# Reading a minibinder's interface with a cyclophilin-like protein

The target is a cyclophilin-like domain-containing protein from Alphaproteobacteria, and the sequence used here may be just one domain of it.

Target sequence: MKRKEDIKRRTLLTALAGATSFASSSLATDRRRPDKIVFAFNGQMISVTLIDNPTSRALMKLLPLSLTIEDYAHNEKIIRLPQRLPTTGNVPFAQEAPGDLCYFAPWGNLAFFYAAYEYSSGLTRIGKIDGNIAPLLNKGTYKLTIR

The site takes in a stretch near the target's N-terminus, strands bearing Y72, E76, R80 and F104, and loops bearing R84, A105 to W107, S120 and S121. The binder is a helical protein of 78 residues.

Starting binder: MTEEERKANQKEGIELSGDVIAYLQEKINKTKDPKKKKAYKELLEDFKAVKKKFEKGPATEEQVEELDKLMEEFQGVM

The two are predicted to dock like this:
Amino acid sequence: MKRKEDIKRRTLLTALAGATSFASSSLATDRRRPDKIVFAFNGQMISVTLIDNPTSRALMKLLPLSLTIEDYAHNEKIIRLPQRLPTTGNVPFAQEAPGDLCYFAPWGNLAFFYAAYEYSSGLTRIGKIDGNIAPLLNKGTYKLTIR
Amino acid sequence: MTEEERKANQKEGIELSGDVIAYLQEKINKTKDPKKKKAYKELLEDFKAVKKKFEKGPATEEQVEELDKLMEEFQGVM
Repeated sequence: MKRKEDIKRRTLLTALAGATSFASSSLATDRRRPDKIVFAFNGQMISVTLIDNPTSRALMKLLPLSLTIEDYAHNEKIIRLPQRLPTTGNVPFAQEAPGDLCYFAPWGNLAFFYAAYEYSSGLTRIGKIDGNIAPLLNKGTYKLTIR
Repeated sequence: MTEEERKANQKEGIELSGDVIAYLQEKINKTKDPKKKKAYKELLEDFKAVKKKFEKGPATEEQVEELDKLMEEFQGVM
């Protein structure tokens, strides 16, 4: 039986979320300098400039993370997160473009789009890749760190 | 579970099931494959029922387990 009774995968771990704390008040409190985070996988690094919203702020408080990045569909890579992020106040967005980093609330995952996509319900744009998206084009499932 | 945990789980359960409901409604409207459309419709009704339970009061451990099971089913049809 392959039932993955996976401790890290509990959908409702909010009761354990004391981890909402401390995050050294990010550099984001200096609104003149957008926060950047780095995704490292497959021997490559991707820097992302974050959009300041409740979702990106919550992501930063979870860092550093060691996770998995994998292909999904024909246009994205996804990263499943260990807990849900808040999406309070998020609204549908436009000008979807390759290089966008999004959070998808129904699955609790990050999505890097490397080709054309359309907004869908539950999607929040949280950042944009700085520079080259080529690392996303290498099909595969890789160990990932986010810092 | 403490009372605070039950209340927190209630809020998360309502929010998560609401997110999935909105997504499934959009997929039902856009999906042409009748087999996938039927699966989405069945999940939609299950999530609506679970959300309704969460709205009644602080969540029980049984309700949390029920939602976790539905989430696995949801991920399986994607």

All structures and binding effects described here are calculated, not measured. Each mutant carries one substitution and is compared with the incumbent, the best design so far, which it replaces only if it is predicted to be better.

## Along the binder's first and third helices

What happens with E to F at position 26, in the binder's first helix? Predicted affinity is lower. E26 lies against the target's S120 and S121 and hydrogen bonds to the S121 backbone, whereas the mutant cannot be placed on the target reliably. A bulky ring with no hydrogen-bonding group probably suits this polar loop poorly.

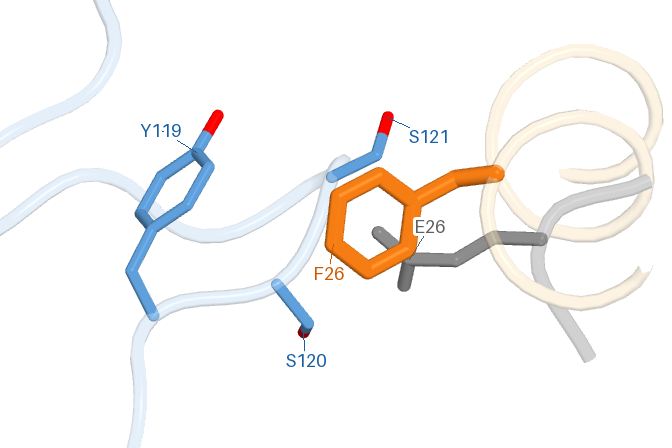
E to F at binder position 26, with the old side chain in gray, the new one in orange, and the target's Y119, S120 and S121 in blue. In every panel, a dashed line is a polar contact in that particular model; the description keeps to bonds found in a majority of the models.

How does N to D at position 9, earlier in that helix, fare? It is predicted to be harmless. N9 only grazes the target's L12, and the aspartate makes no lasting contact, so the added charge has little to act on.

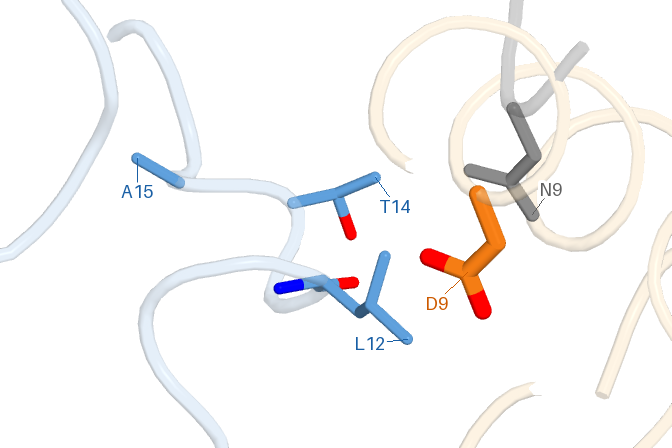
N to D at binder position 9, with the target's L12, T14 and A15.

What about Q to M at position 75, in the third helix? Predicted affinity is essentially unchanged. Both flexible side chains rest on the target's W107, which suggests that the amide is dispensable here. The binder's N9 also picks up a hydrogen bond to the backbone of the target's L13, without evident benefit.

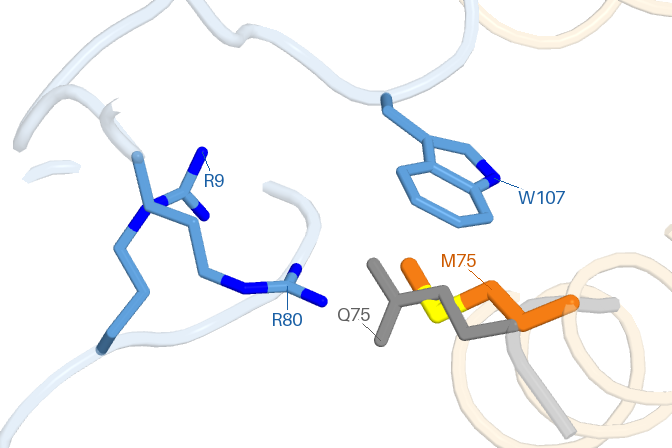
Q to M at binder position 75, with the target's R9, R80 and W107.

What follows from M to Q at position 71, one turn away? The substitution is predicted to stabilize the complex, and this mutant becomes the incumbent. Methionine merely brushes the target's T11 and P106, while glutamine hydrogen bonds to the P106 backbone. Its amide can donate to a backbone carbonyl, so the gain likely comes from turning a loose contact into a directed one.

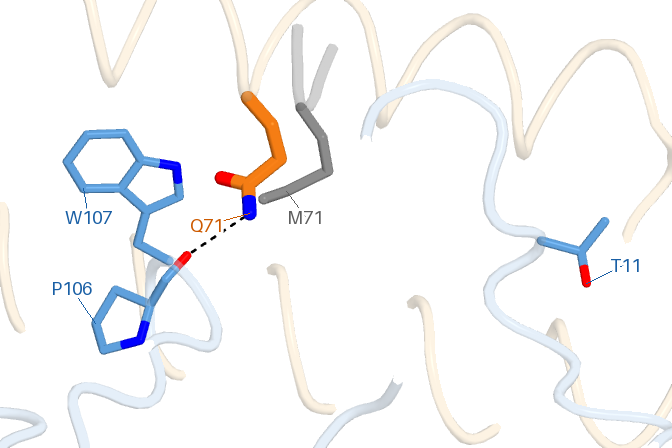
M to Q at binder position 71, with the target's T11, P106 and W107.

How does the complex respond to D to V at position 19, in the first helix? The change is predicted to be harmful. Valine sits against the target's A105 and P106 as aspartate does, but it cannot form the salt bridge with the target's R84. That lost charge pair is the likely cost.

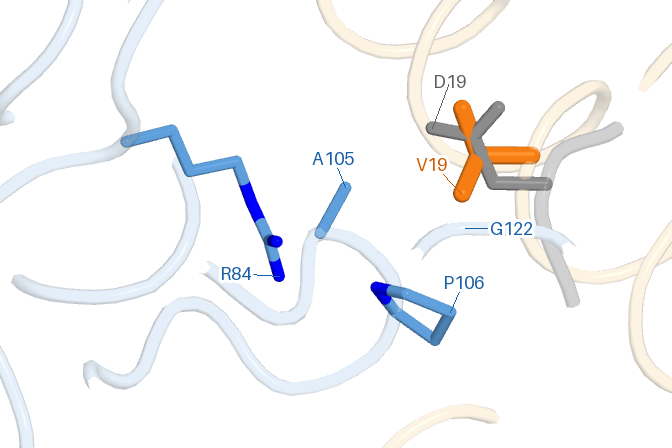
D to V at binder position 19, with the target's R84, A105, P106 and G122.

## The binder's C-terminal end and its first helix

What does M to R at position 78, the binder's last residue, do? Predicted affinity is higher, and the new incumbent carries both Q71 and R78. Methionine lies on the target's F104 and W107, with a backbone hydrogen bond to the target's Y72. Arginine keeps F104, leaves W107, both leans on and hydrogen bonds to Y72, and forms a salt bridge with the target's E76.

The binder also shifts, bringing its F74 onto the target's F104 and its Q75 backbone into a hydrogen bond with the target's Y72. A long chain with a positive tip seems well matched to aromatic rings beside an acid.

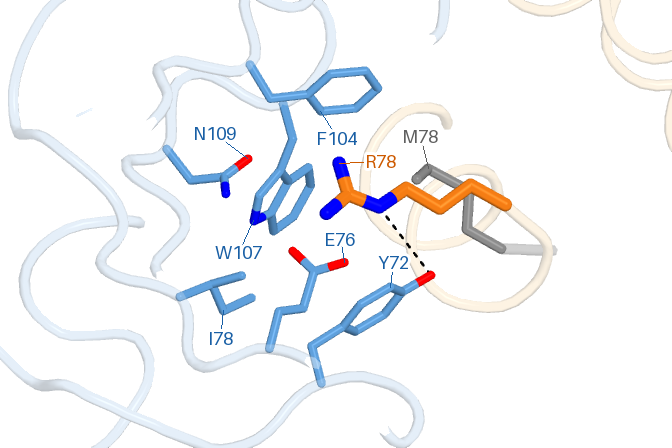
M to R at binder position 78, with the target's Y72, E76, I78, F104, W107 and N109.

Does A to S at position 8, in the first helix, make a difference? It is predicted to be neutral. Neither residue makes sustained contact with the target, so the new hydroxyl finds no partner there.

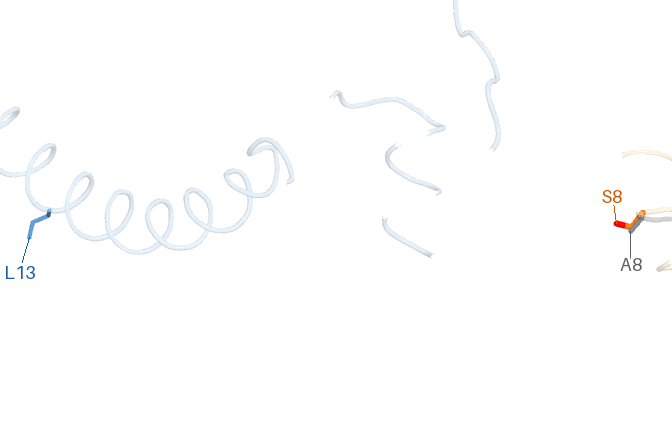
A to S at binder position 8, with the target's L13.

What is the effect of R to Q at position 78? It is predicted to destabilize the complex greatly. Glutamine rests on the target's W107 and gives up arginine's contacts with the target's Y72, E76 and F104. As the binder moves, its F74 leaves F104 and its Q75 backbone loses Y72. A shorter, uncharged side chain apparently cannot hold this arrangement.

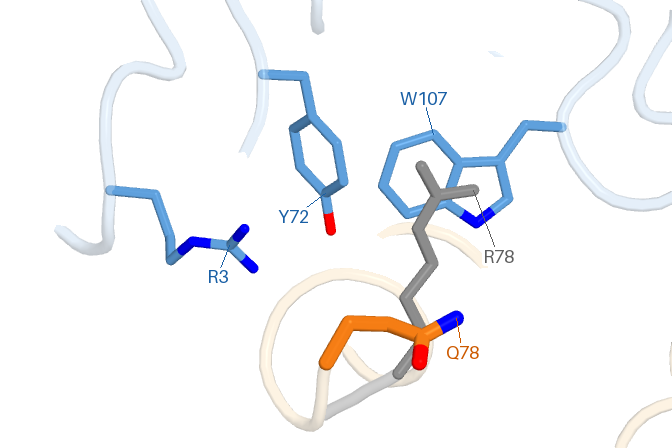
R to Q at binder position 78, with the old binder laid onto the new pose and the target's R3, Y72 and W107 drawn.

Where does Q to Y at position 75 lead? Predicted affinity is much lower. Tyrosine keeps the target's W107 and reaches its R80, but the binder is displaced and the backbone hydrogen bond to the target's Y72 disappears. The binder's R78 loses its salt bridge with the target's E76 and moves against W107. Since flexible methionine is tolerated in the starting design, the stiff, broad ring may be the difficulty.

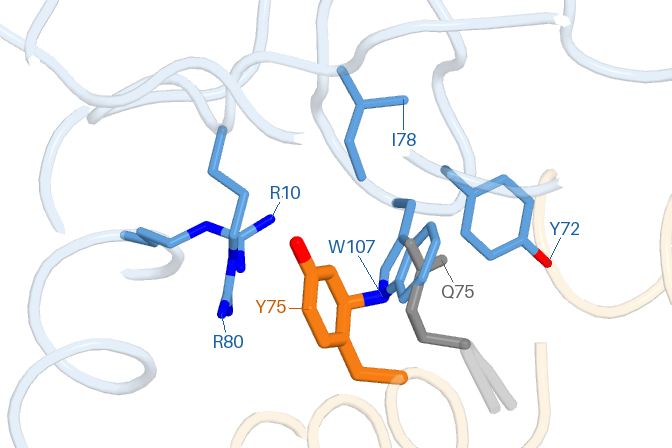
Q to Y at binder position 75, with the target's R10, Y72, I78, R80 and W107.

How does R to Y at position 78 compare? It is predicted to be very harmful. The ring nestles against the target's Y72, F104 and W107, but arginine's hydrogen bond to Y72 and salt bridge with the target's E76 are gone. In the altered pose, the binder's D68 meets the target's I7, while the binder's Q75 backbone releases Y72. Aromatic contact seems a poor exchange for arginine's polar interactions.

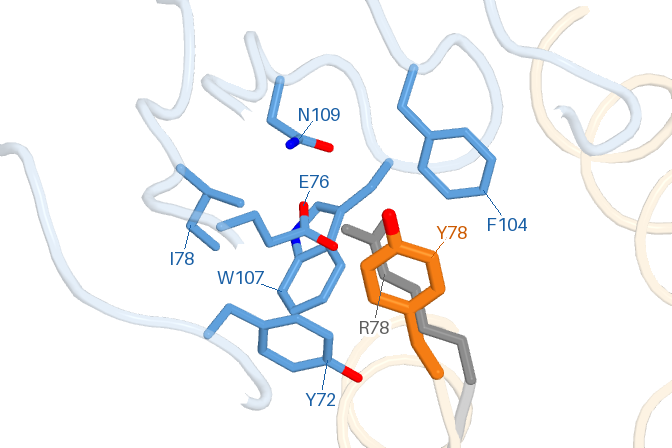
R to Y at binder position 78, with the target's Y72, E76, I78, F104, W107 and N109.

What comes of N to Q at position 9? Predicted affinity stays about level. In the incumbent, N9 just skims the target's L13, and the longer amide holds no contact. Like the aspartate result, this suggests a position at the fringe of the interface.

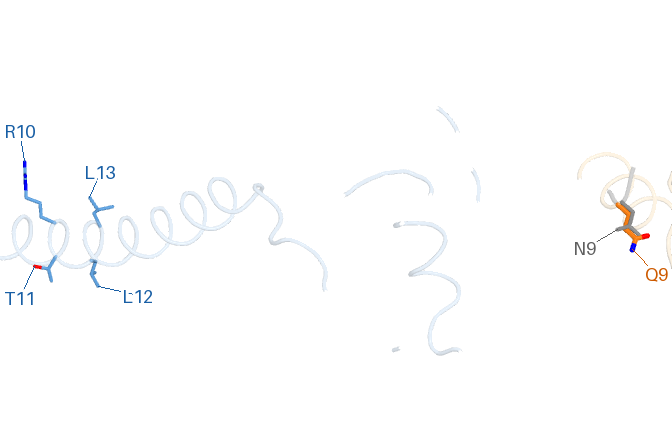
N to Q at binder position 9, with the target's R10, T11, L12 and L13.

And L to Y at position 16, also in the first helix? This is predicted to destabilize the complex severely. Leucine makes a nonpolar contact with the target's P106, while the tyrosine mutant yields no trustworthy bound arrangement. The larger ring may not fit between helix and loop, though there are no dependable contacts to confirm it.

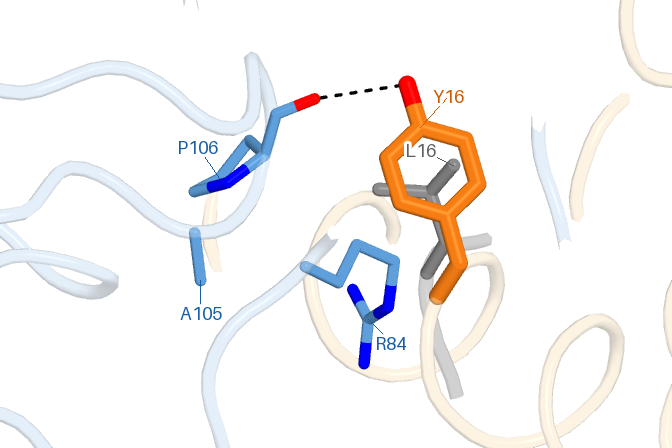
L to Y at binder position 16, with the target's R84, A105 and P106.

## The third helix and the terminal residue

What happens with E to D at position 72 of the binder? The substitution is predicted to be harmless. Glutamate forms a salt bridge with the target's R80 and lies against its W107, and the shorter aspartate keeps neither contact. The binder's Q75 backbone also loses the target's Y72, and its R78 loses the target's E76.

Meanwhile, the binder's V64 and L67 settle onto the target's L12, which may compensate. The contacts do not fully explain this result, but they caution against treating either salt bridge as indispensable.

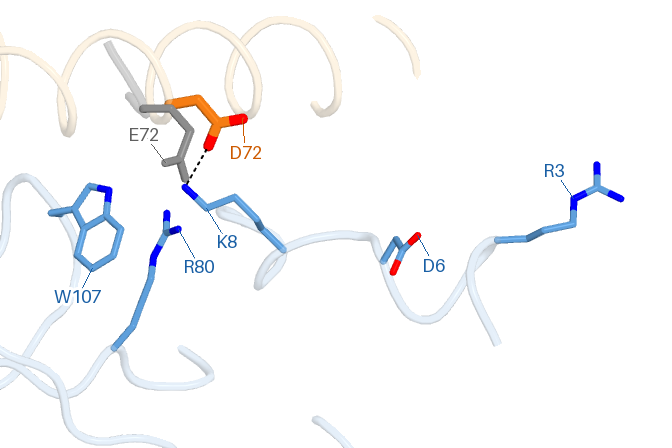
E to D at binder position 72, with the target's R3, D6, K8, R80 and W107.

What about E to H at position 72? Predicted affinity falls sharply. Histidine also loses the target's R80 and W107, but this time the binder repositions. Its F74 leaves the target's F104, its Q75 backbone leaves the target's Y72, and its R78 moves against W107. Because aspartate is tolerated without steady contacts, the lost negative charge or the ring's shape is a likelier cause than the broken salt bridge alone.

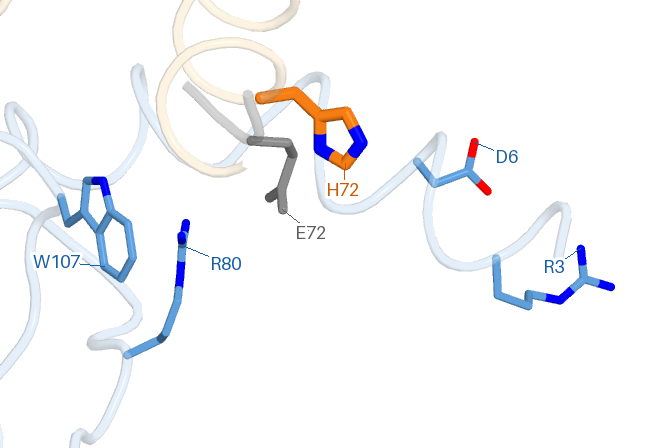
E to H at binder position 72, with the target's R3, D6, R80 and W107.

How does E to R at position 72 fare? It is predicted to be strongly harmful. Arginine finds no stable partner, and the binder shifts with the same changes at its F74, Q75 and R78 as with histidine. Its L16 also comes away from the target's P106. Repulsion from the target's R80 may contribute, and together these mutants suggest that an acid belongs here.

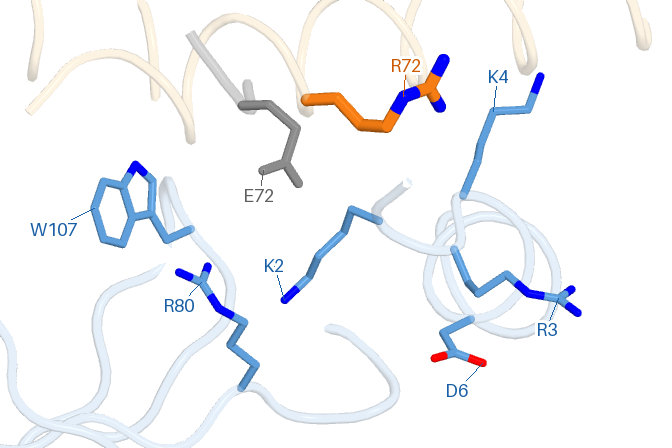
E to R at binder position 72, with the target's K2, R3, K4, D6, R80 and W107.

What does Q to K at position 71 do? Predicted affinity is far lower. In the incumbent, glutamine hydrogen bonds to the target's P106 backbone and rests on its W107, whereas lysine hardly reaches W107 and makes no such bond. The binder moves, and a new hydrogen bond from its Q75 to W107 does not make up the difference. Lysine can donate hydrogen bonds too, so its length or charge probably fits poorly.

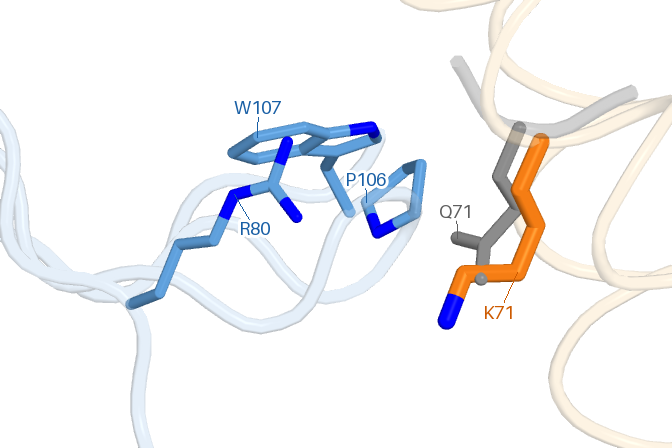
Q to K at binder position 71, with the target's R80, P106 and W107.

Does E to K at position 65, earlier in the third helix, matter? The predicted effect is negligible. Neither side chain stays in touch with the target, which likely explains why reversing the charge is tolerated here but not at binder position 72.

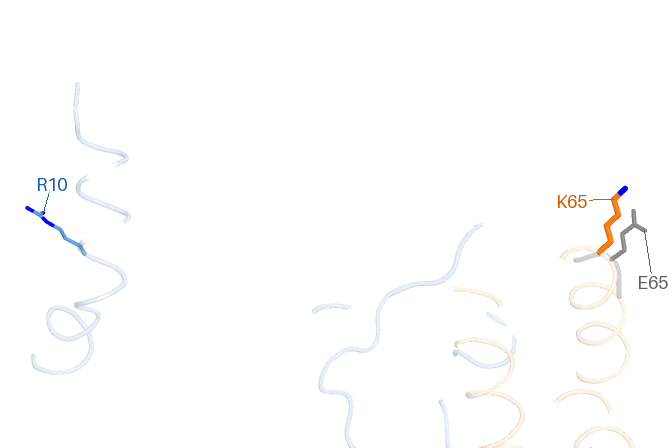
E to K at binder position 65, with the target's R10.

What results from R to W at position 78? The complex is predicted to be heavily destabilized. Tryptophan lies against the target's Y72, F104 and W107, without arginine's hydrogen bond to Y72 or salt bridge to the target's E76. The pose changes, separating the binder's F74 from F104 and its Q75 backbone from Y72. As with tyrosine, a large ring does not appear to replace a long, charged side chain.

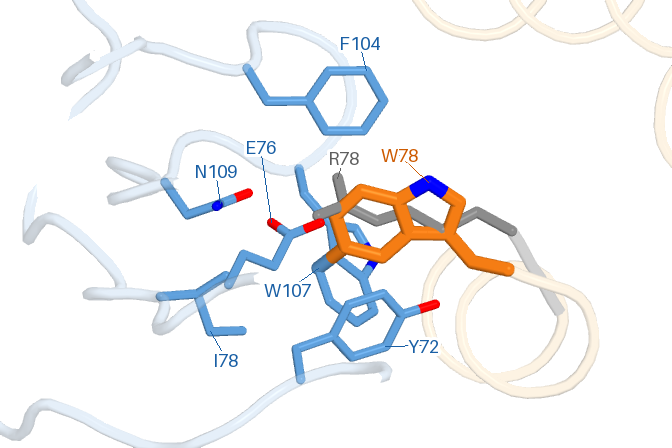
R to W at binder position 78, with the target's Y72, E76, I78, F104, W107 and N109.

What is the outcome of Q to F at position 71? Predicted affinity drops steeply. Glutamine engages the target's P106 backbone and W107, but the phenylalanine mutant has no reliably modelled pose. Its side chain cannot make the hydrogen bond and may crowd the loop.

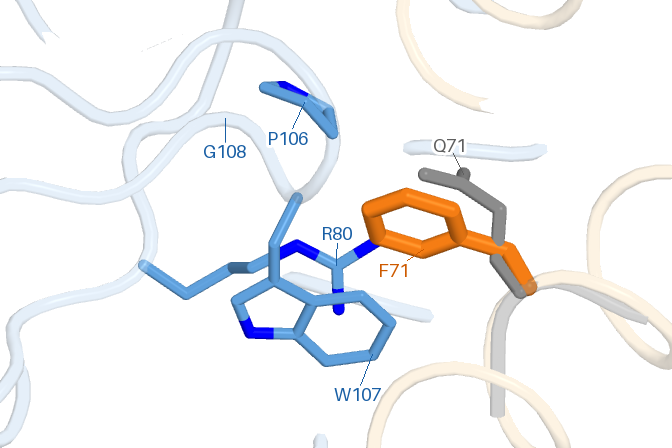
Q to F at binder position 71, with the mutant laid onto the earlier design's pose and the target's R80, P106, W107 and G108 drawn.

## What the predictions favor

The best design overall carries M to Q at position 71 and M to R at position 78. Its predicted affinity is far higher than that of the starting binder, and its interface is modelled with confidence.

Final binder: MTEEERKANQKEGIELSGDVIAYLQEKINKTKDPKKKKAYKELLEDFKAVKKKFEKGPATEEQVEELDKLQEEFQGVR

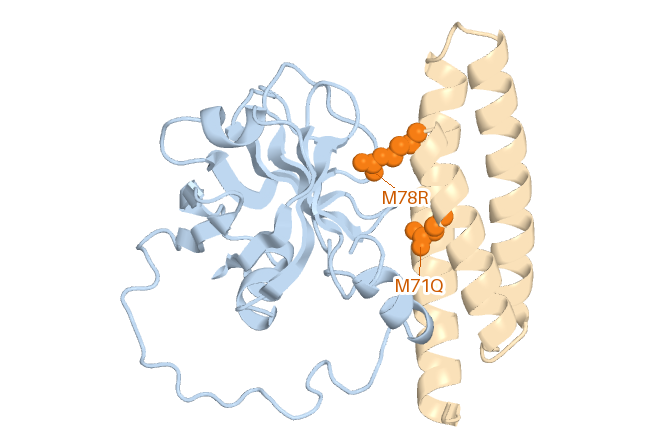
The whole final complex, with the target in pale blue, the binder in pale orange, and the side chains that differ from the start as orange spheres.

The predictions favor a binder that surrounds the target's F104 to W107 segment with nonpolar contacts and well-placed polar groups. The binder's L16, V20 and F74 cover the target's P106, and its Y23 and F74 meet the target's F104, although only position 16 among these is tested. Binder position 71 favors a neutral amide that can reach the P106 backbone. Position 78 favors arginine, which spans the target's Y72, F104 and E76.

Acids are preferred at binder position 19, facing the target's R84, at position 72, near its R80, and at position 26, beside its serine loop. Position 75 appears to need a flexible side chain against the target's W107, while positions 8, 9 and 65 tolerate the changes tried.

The substitutions to avoid are those that bring aromatic rings to binder positions 16, 26, 71, 75 or 78, positive charge to 71 or 72, histidine to 72, valine to 19, or glutamine to 78. Although the site is rich in aromatic residues, every aromatic substitution tried is predicted to lower affinity.